# Side-chain swaps in a nanobody against CutA

The target is the bacterial divalent-cation tolerance protein CutA.

Target sequence: MTDFRVCLVTLPDREIARKIAENIVSSKLCACANLIPGLESIYTWQGKVETNSEILMVIKTQQACVAALDARIRELHPYSVYEFVVLPVLYGNSDYLKWIKESTS

Starting nanobody (VHH) sequence: EVQLVESGGGVVQPGGSLRLSCAASGFTSGVDVYYWYRQAAGIERELIASIFNDLKPYYADSVKGRFTISRDNSENTMYLQMNSLRAEDTGLYYCVKFNGGGPHPTSDSYVWGQGTLVTVSS

Modelled complex:
Amino acid sequence: MTDFRVCLVTLPDREIARKIAENIVSSKLCACANLIPGLESIYTWQGKVETNSEILMVIKTQQACVAALDARIRELHPYSVYEFVVLPVLYGNSDYLKWIKESTS
Amino acid sequence: EVQLVESGGGVVQPGGSLRLSCAASGFTSGVDVYYWYRQAAGIERELIASIFNDLKPYYADSVKGRFTISRDNSENTMYLQMNSLRAEDTGLYYCVKFNGGGPHPTSDSYVWGQGTLVTVSS
Repeated sequence: MTDFRVCLVTLPDREIARKIAENIVSSKLCACANLIPGLESIYTWQGKVETNSEILMVIKTQQACVAALDARIRELHPYSVYEFVVLPVLYGNSDYLKWIKESTS
Repeated sequence: EVQLVESGGGVVQPGGSLRLSCAASGFTSGVDVYYWYRQAAGIERELIASIFNDLKPYYADSVKGRFTISRDNSENTMYLQMNSLRAEDTGLYYCVKFNGGGPHPTSDSYVWGQGTLVTVSS
């Protein structure tokens, strides 16, 4: 297990997603935030099954940044219950992982 | 009841200026995200500008450098200053605001105004 993490965030549209991504990358809270459109979210809310489009944000960072990253996402996220889910990176090529570390303070 | 009311549209000559206003009422506190869309006849709606709290605004390439989005939190009002207007800027301008209340958007999360007409003609 490495000290690197992938974080998943869902967001309502590209404009919000791009602004949040620019903020967290420029603050060195992550090395990269990928924005993936075409997400169809199906879920139950207040007794009704909802279907809506969202953007998936895939964040690459190191464990040491996760707490600060979560706090920044909480400040900016437009949902009252925001998604911030952290996955471990089991393996990555050494040059890529070095780049993540260099990009995050 | 949540509402957005646009105003400030009208007829203007090429090269002229207009300032659109969008007054919001009935929204609860939270993250402020406003959008301006425009729609010319027979064309899909185009996002032209957005503002997200105090972060740097977004502008479409077609309006960048000519339009400025801003807001006044004390009056709960968003503005679009439109300068150097061109004939292709003619259209119906909509103010849109996100009003999220759960872990995902619903069909009612985006609130749209009724639109204000801008006509640029000589």

The site on CutA has a helical side, where Glu15 and Lys19 accompany the hydrophobic Ile16, Ile20 and Leu76. Strands contribute Tyr43, Trp45, Asn52 and Glu54, and loops supply Pro12, Asp13 and the stretch from His77 to Tyr82. The nanobody's CDR1 and CDR2 mainly meet the helices, while CDR3 covers the loops and strands.

All structures and binding effects here are computed predictions, not experimental measurements. Numbering runs sequentially along each chain rather than by an antibody scheme. Each mutant is compared with its parent, the best design so far.

## N99E/H104F

N99E/H104F, both in CDR3, leaves the score about level. Binder position 99 has no lasting contact as either Asn or Glu. Phe104 keeps the histidine's packing against CutA Tyr43 but loses its packing and hydrogen bond with Glu54, which suggests that this bond is dispensable. The starting design remains the parent.

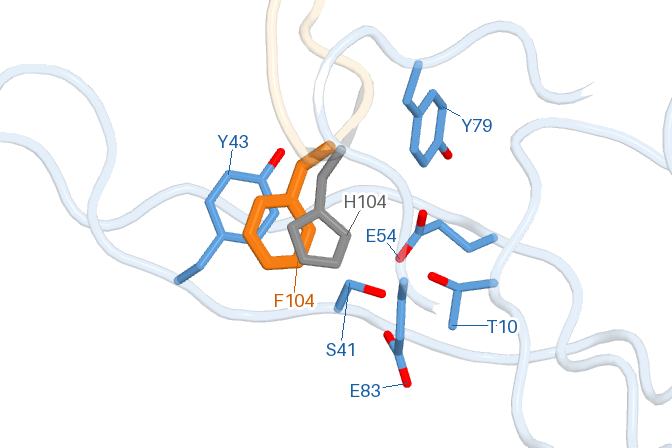
H104F near CutA Tyr43 and Glu54, with the old side chain gray, the new one orange and target residues blue. Each close-up shows one of several predicted models, with close polar atoms joined by dashes; some don't hold up in repeat predictions, and the text doesn't count them.

## F98S/G100L

F98S/G100L is expected to be a weaker binder. In the parent's CDR3, Phe98 rests against CutA Pro12, Pro78 and Tyr79, while Gly100 only grazes Pro78. The mutant cannot be placed reliably, so its contacts are unknown. A small polar serine probably fills that hydrophobic patch poorly, though the added leucine may also contribute.

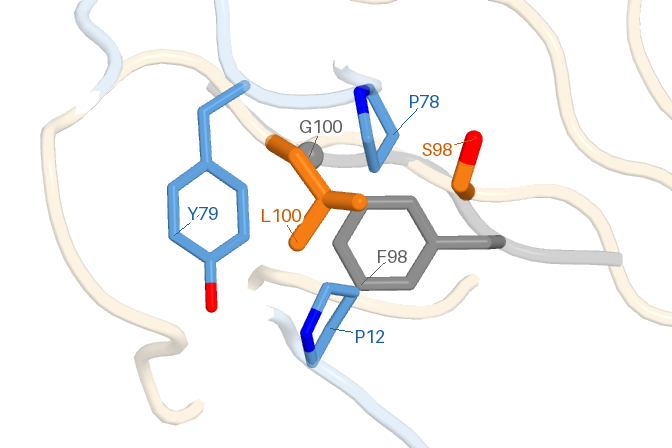
F98S/G100L with CutA Pro12, Pro78 and Tyr79.

## H104R/Y110R

With H104R/Y110R in CDR3, the modelled interaction gets weaker. The parent's His104 lies against CutA Tyr43 and Glu54, and its Tyr110 hydrogen-bonds to CutA Asp13 and the Pro12 backbone. No trustworthy pose emerges for the mutant. Flexible, charged arginines may be poor substitutes for these rings, even near acidic partners.

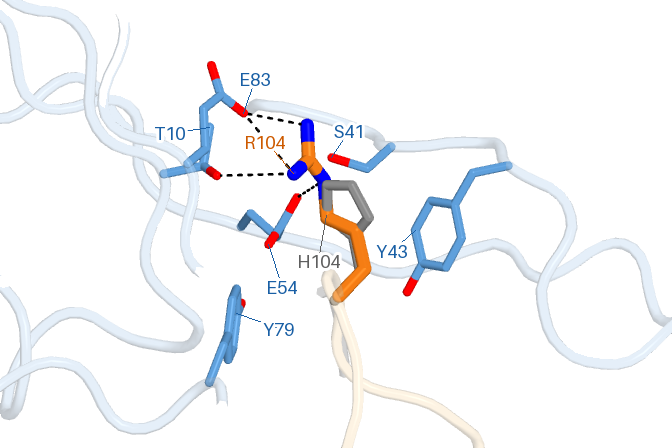
H104R with CutA Tyr43, Glu54 and Glu83.

## K56Y/H104V

K56Y/H104V is far inferior by the score. Before the swaps, CDR2 Lys56 hydrogen-bonds through its backbone to CutA Lys19, and CDR3 His104 meets CutA Tyr43 and Glu54. The mutant's placement is too uncertain for contacts to explain the drop or assign it to either swap.

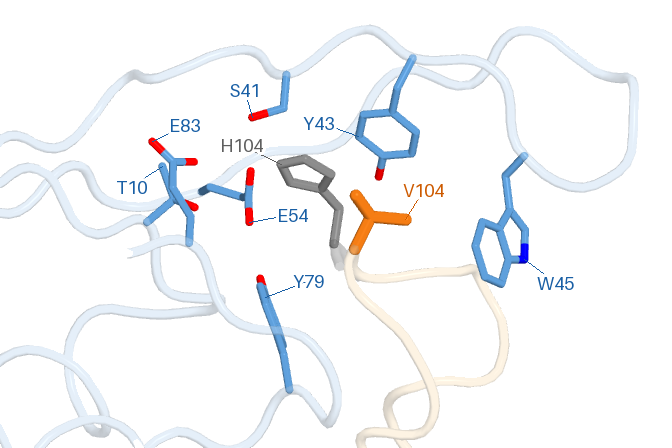
H104V with CutA Tyr43, Trp45 and Glu54.

## G30R/Y58S

G30R/Y58S is expected to be a stronger binder and becomes the parent. Gly30 in CDR1 has no stable contact, whereas Arg30 hydrogen-bonds to the backbone of CutA Arg74, His77 and Tyr79. Arginine's reach and multiple donors suit exposed carbonyls.

In CDR2, Ser58 trades the tyrosine's packing on CutA Glu15 for a hydrogen bond to Lys19. Binder Ser50 also gains a bond to CutA Glu15. The added polar contacts plausibly account for the gain, but neither swap is tested alone.

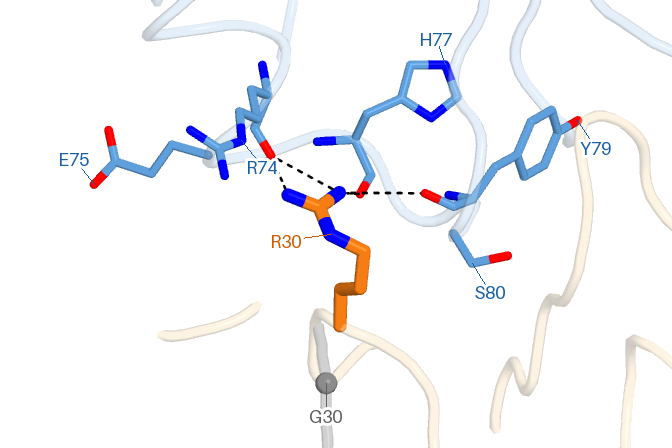
G30R with CutA Arg74, His77 and Tyr79.

## F98I/Y110F

The modelled interaction gets much weaker with F98I/Y110F. In CDR3, Ile98 keeps CutA Pro78 and reaches Ile16, but gives up Pro12 and Tyr79. Binder Phe110 leans on CutA Pro12 and, lacking a hydroxyl, loses the bonds to Asp13 and the Pro12 backbone. Binder Ser50 also loses its bond to CutA Glu15. Both swaps look conservative, yet together they appear to remove a specific fit of ring and hydroxyl.

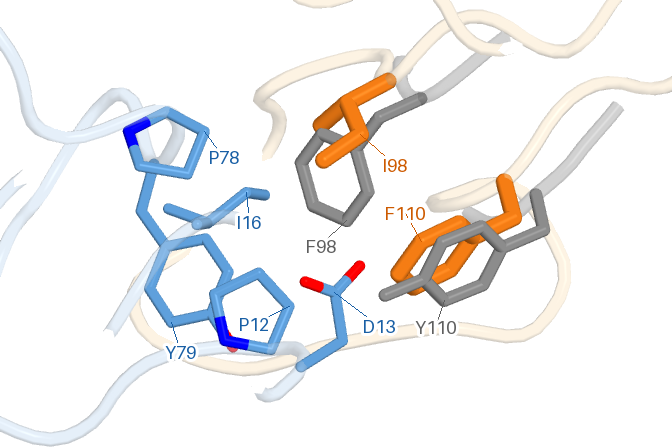
F98I/Y110F with CutA Pro12, Asp13, Ile16, Pro78 and Tyr79.

## Y35F/S107G

Y35F/S107G is inferior by the score. In CDR1, Phe35 still touches CutA Glu15 but loses the tyrosine's hydrogen bond and packing with Asp13. The bond from binder Ser50 to CutA Glu15 goes too. CDR3 position 107 only brushes CutA Asn52 either way, so the missing hydroxyl is the likelier cause, although glycine could also loosen the loop.

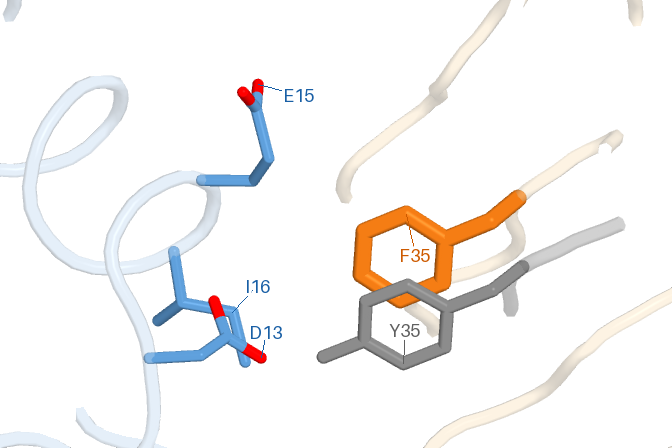
Y35F with CutA Asp13, Glu15 and Ile16.

## S58R/P105S

S58R/P105S scores about the same as the parent, which is retained. In CDR2, Arg58 replaces the serine's hydrogen bond to CutA Lys19 with packing and forms salt bridges to Glu15 and Glu22. It also approaches CutA Arg18, where repulsion may offset those gains. In CDR3, Ser105 keeps the backbone bonds to CutA Tyr43 and Asn52 and adds one to Tyr79, but loses packing on Asn52 and Glu54.

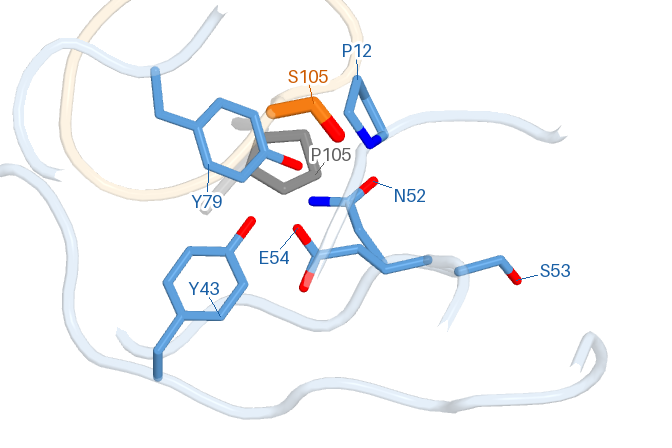
P105S with CutA Tyr43, Asn52, Glu54 and Tyr79.

## F52L/S107T

F52L/S107T is far superior by the score and is carried forward along with G30R/Y58S. In CDR2, Leu52 meets the same CutA residues as the phenylalanine: Ile16, Lys19, Ile20 and Leu76. In CDR3, Thr107 stays at the fringe of the interface, as serine does.

The clearer changes are elsewhere. Binder Ser50 gains a hydrogen bond to CutA Lys19 as binder Lys56 loses its own. Binder Asn53 bonds to the CutA Glu75 backbone, and binder Val31 reaches CutA His77. The smaller leucine may let the loops settle better against the helices, though its effect is not separated from the threonine's.

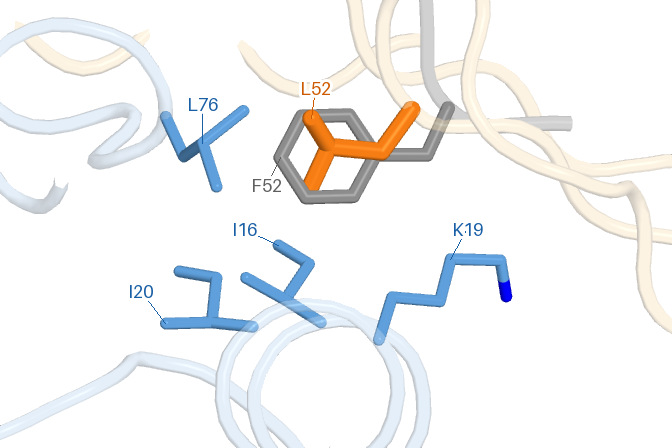
F52L with CutA Ile16, Lys19, Ile20 and Leu76.

## I51V/P103D

I51V/P103D is expected to bind more weakly. CDR2 position 51 hardly meets the target in either form. In CDR3, Pro103 sits against CutA Trp45 and Val81, whereas Asp103 keeps Trp45, loses Val81 and hydrogen-bonds to Ser80. Farther away, binder Leu52 loses CutA Ile16 and Leu76, and binder Asn53 loses its bond. A charge replacing a rigid, nonpolar ring may shift the whole pose.

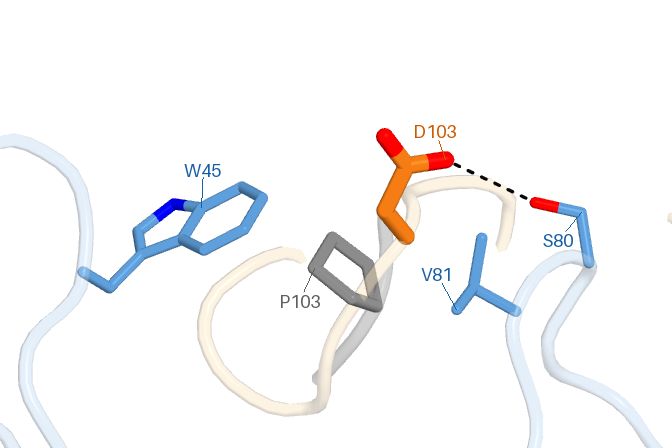
P103D with CutA Trp45, Ser80 and Val81, the old binder overlaid on the new pose.

## S50A/G100L

The modelled interaction weakens with S50A/G100L. In CDR2, Ala50 still touches CutA Glu15 but cannot make the serine's hydrogen bonds to Glu15 and Lys19. In CDR3, Leu100 goes beyond glycine's slight contact, packing against CutA Tyr79 and bonding through its backbone to Ser80. These additions may fail to repay the lost hydroxyl, or the leucine may carry its own cost.

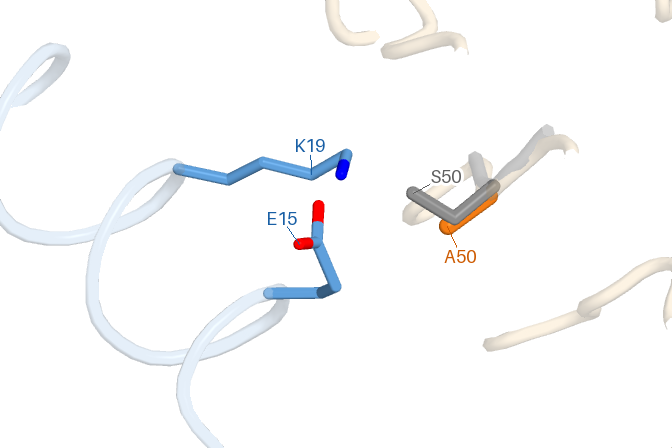
S50A with CutA Glu15 and Lys19.

## K56P/G102K

K56P/G102K makes little difference to the score and is not kept. CDR2 position 56 only skims CutA Lys19 before and after. In CDR3, Lys102 loses the glycine's backbone bond to CutA Ser80, and neighbouring Gly101 loses its bond too, while binder Leu55 gains packing on CutA Asn23. The Ser80 bonds appear replaceable.

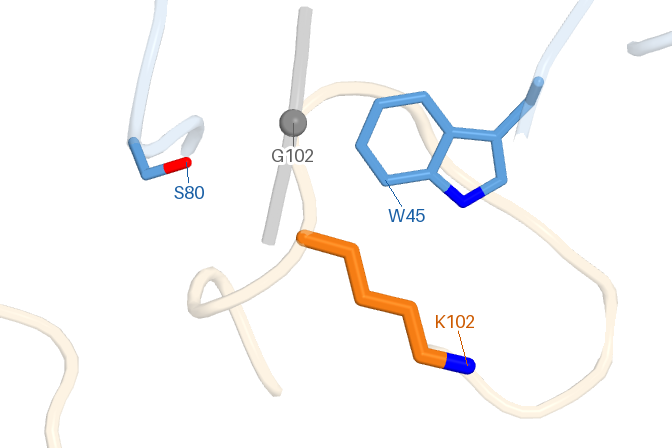
G102K with CutA Trp45 and Ser80.

## G102M/P105M

With G102M/P105M in CDR3, predicted binding is essentially unchanged, and the parent stays. Met102 exchanges a backbone bond to CutA Ser80 for packing on Trp45. Met105 preserves the proline's backbone bonds, adds one to CutA Tyr79, and packs against Pro12 instead of Glu54. Losses at binder Leu52 and Asn53 may cancel any benefit.

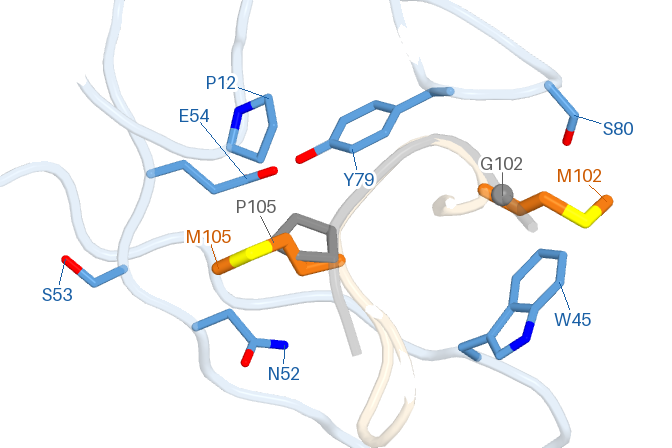
G102M/P105M with CutA Pro12, Trp45, Asn52, Tyr79 and Ser80.

## S50R/G101L

S50R/G101L is expected to be a much weaker binder. In CDR2, Arg50 presses against CutA Glu15 and Ile16, losing the serine's hydrogen bonds without forming a salt bridge. Binder Tyr35 and framework Leu47 both lose their packing on CutA Glu15. Since CDR3 Leu101 retains the backbone bond to CutA Ser80, crowding by arginine is the more plausible explanation.

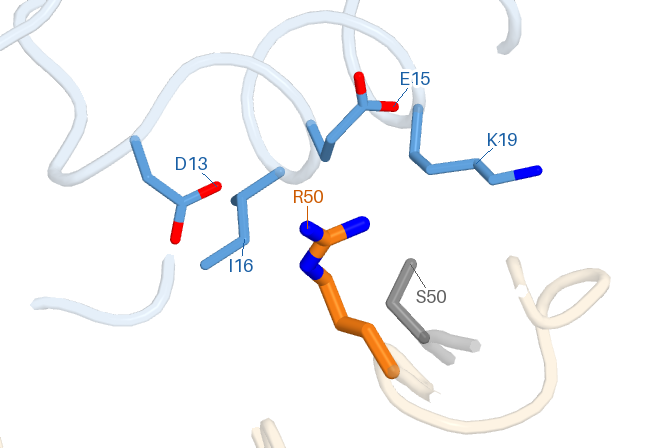
S50R with CutA Asp13, Glu15, Ile16 and Lys19.

## G101N/H104V

G101N/H104V is on a par with the parent by the score and does not replace it. In CDR3, Asn101 loses the backbone bond to CutA Ser80, while adjacent Gly102 gains one to CutA Val81. Val104 keeps CutA Tyr43 and releases Glu54. Valine's tolerance here suggests that the large drop with K56Y/H104V reflects Tyr56, the pairing or the earlier parent.

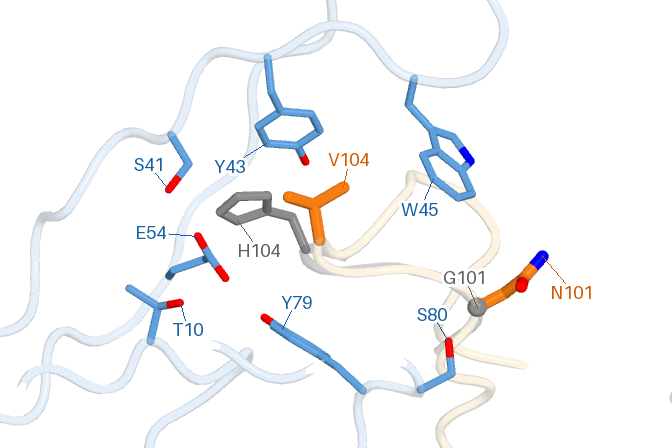
G101N/H104V with CutA Tyr43, Trp45, Glu54 and Ser80.

## G101Y/P105L

The modelled interaction holds steady with G101Y/P105L, so the parent is unchanged. In CDR3, Tyr101 lies against CutA Trp45 in place of glycine's bond to Ser80. Leu105 keeps the backbone bonds to CutA Tyr43 and Asn52 and adds others to Glu54 and Tyr79, but loses packing on Tyr79. This position seems to work largely through its main chain.

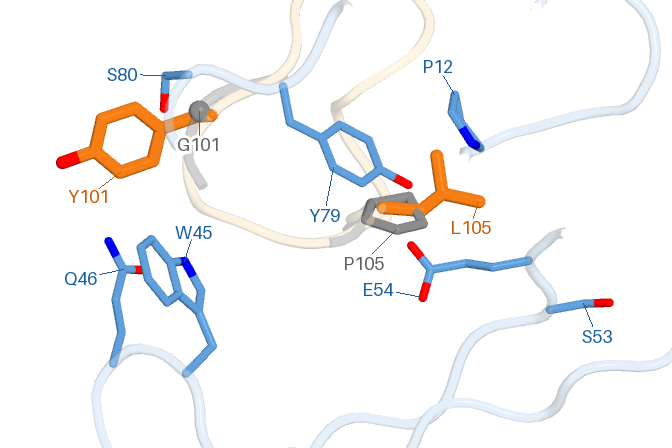
G101Y/P105L with CutA Trp45, Glu54, Tyr79 and Ser80.

## N53Y/H104K

By the score, N53Y/H104K is inferior. In CDR2, Tyr53 touches CutA Leu76 but forfeits the asparagine's bond to the Glu75 backbone, and binder Val31, Ser50 and Leu52 each lose some packing. In CDR3, Lys104 keeps the histidine's packing, hydrogen-bonds to CutA Thr10 and forms salt bridges with Glu54 and Glu83. Disruption around CDR2, or the cost of stripping water from lysine, may outweigh these additions.

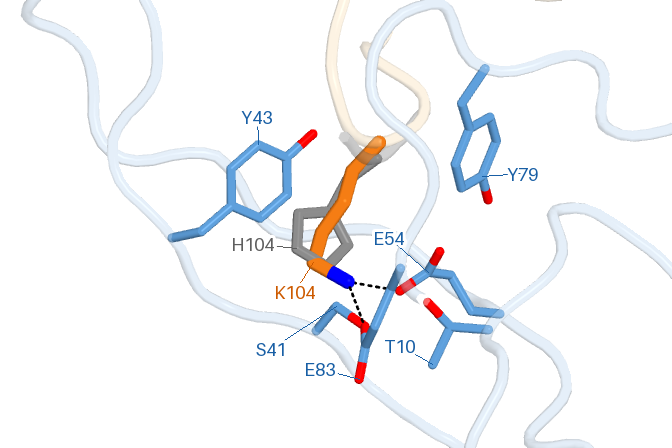
H104K with CutA Thr10, Tyr43, Glu54 and Glu83.

## G30R/F52L/Y58S/S107T

The best design overall carries G30R/F52L/Y58S/S107T. It is far superior to the start by the score, and its interface is predicted with confidence.

Final sequence: EVQLVESGGGVVQPGGSLRLSCAASGFTSRVDVYYWYRQAAGIERELIASILNDLKPSYADSVKGRFTISRDNSENTMYLQMNSLRAEDTGLYYCVKFNGGGPHPTTDSYVWGQGTLVTVSS

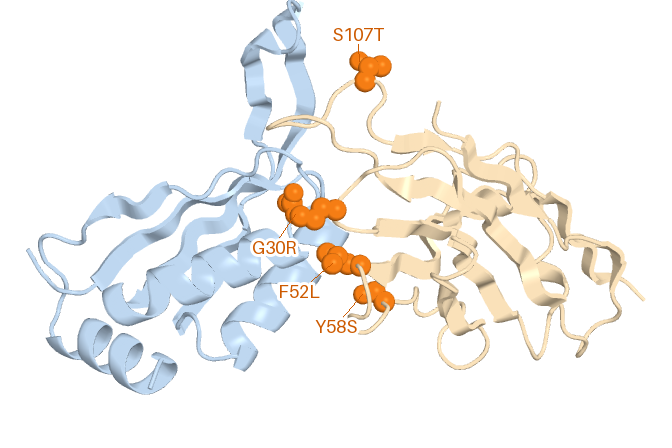
The whole final complex, with CutA pale blue, the nanobody pale orange and side chains that differ from the start as orange spheres.

## What CutA wants from a binder

Because the swaps come in pairs, preferences at single positions are inferences. On the helical side, the predictions favor leucine at binder position 52 against CutA Ile16, Ile20 and Leu76, and arginine at binder position 30 to reach the target backbone around His77. They also favor a small hydroxyl side chain at binder position 50 for CutA Glu15 and Lys19, supported by the binder's polar Asn53 and Ser58, although arginine appears tolerated at 58.

At the target's loops, the predictions favor binder Phe98 against CutA Pro12, Pro78 and Tyr79, and binder Tyr35 and Tyr110 with their hydroxyls available to CutA Asp13. Binder Pro103 suits CutA Trp45 and Val81. Binder positions 101, 102 and 105 accept varied side chains without clear gain, and 104 accepts uncharged ones that still meet CutA Tyr43.

The predictions argue against bulk at binder position 50, loss of the ring at 98 or the hydroxyls at 35 and 110, and aspartate at 103. Leucine at 100, tyrosine at 53 or 56, and positive charge at 104 appear only in inferior mutants. Added salt bridges bring no net predicted gain here, so preserving the existing packing and hydrogen bonds looks the safer course.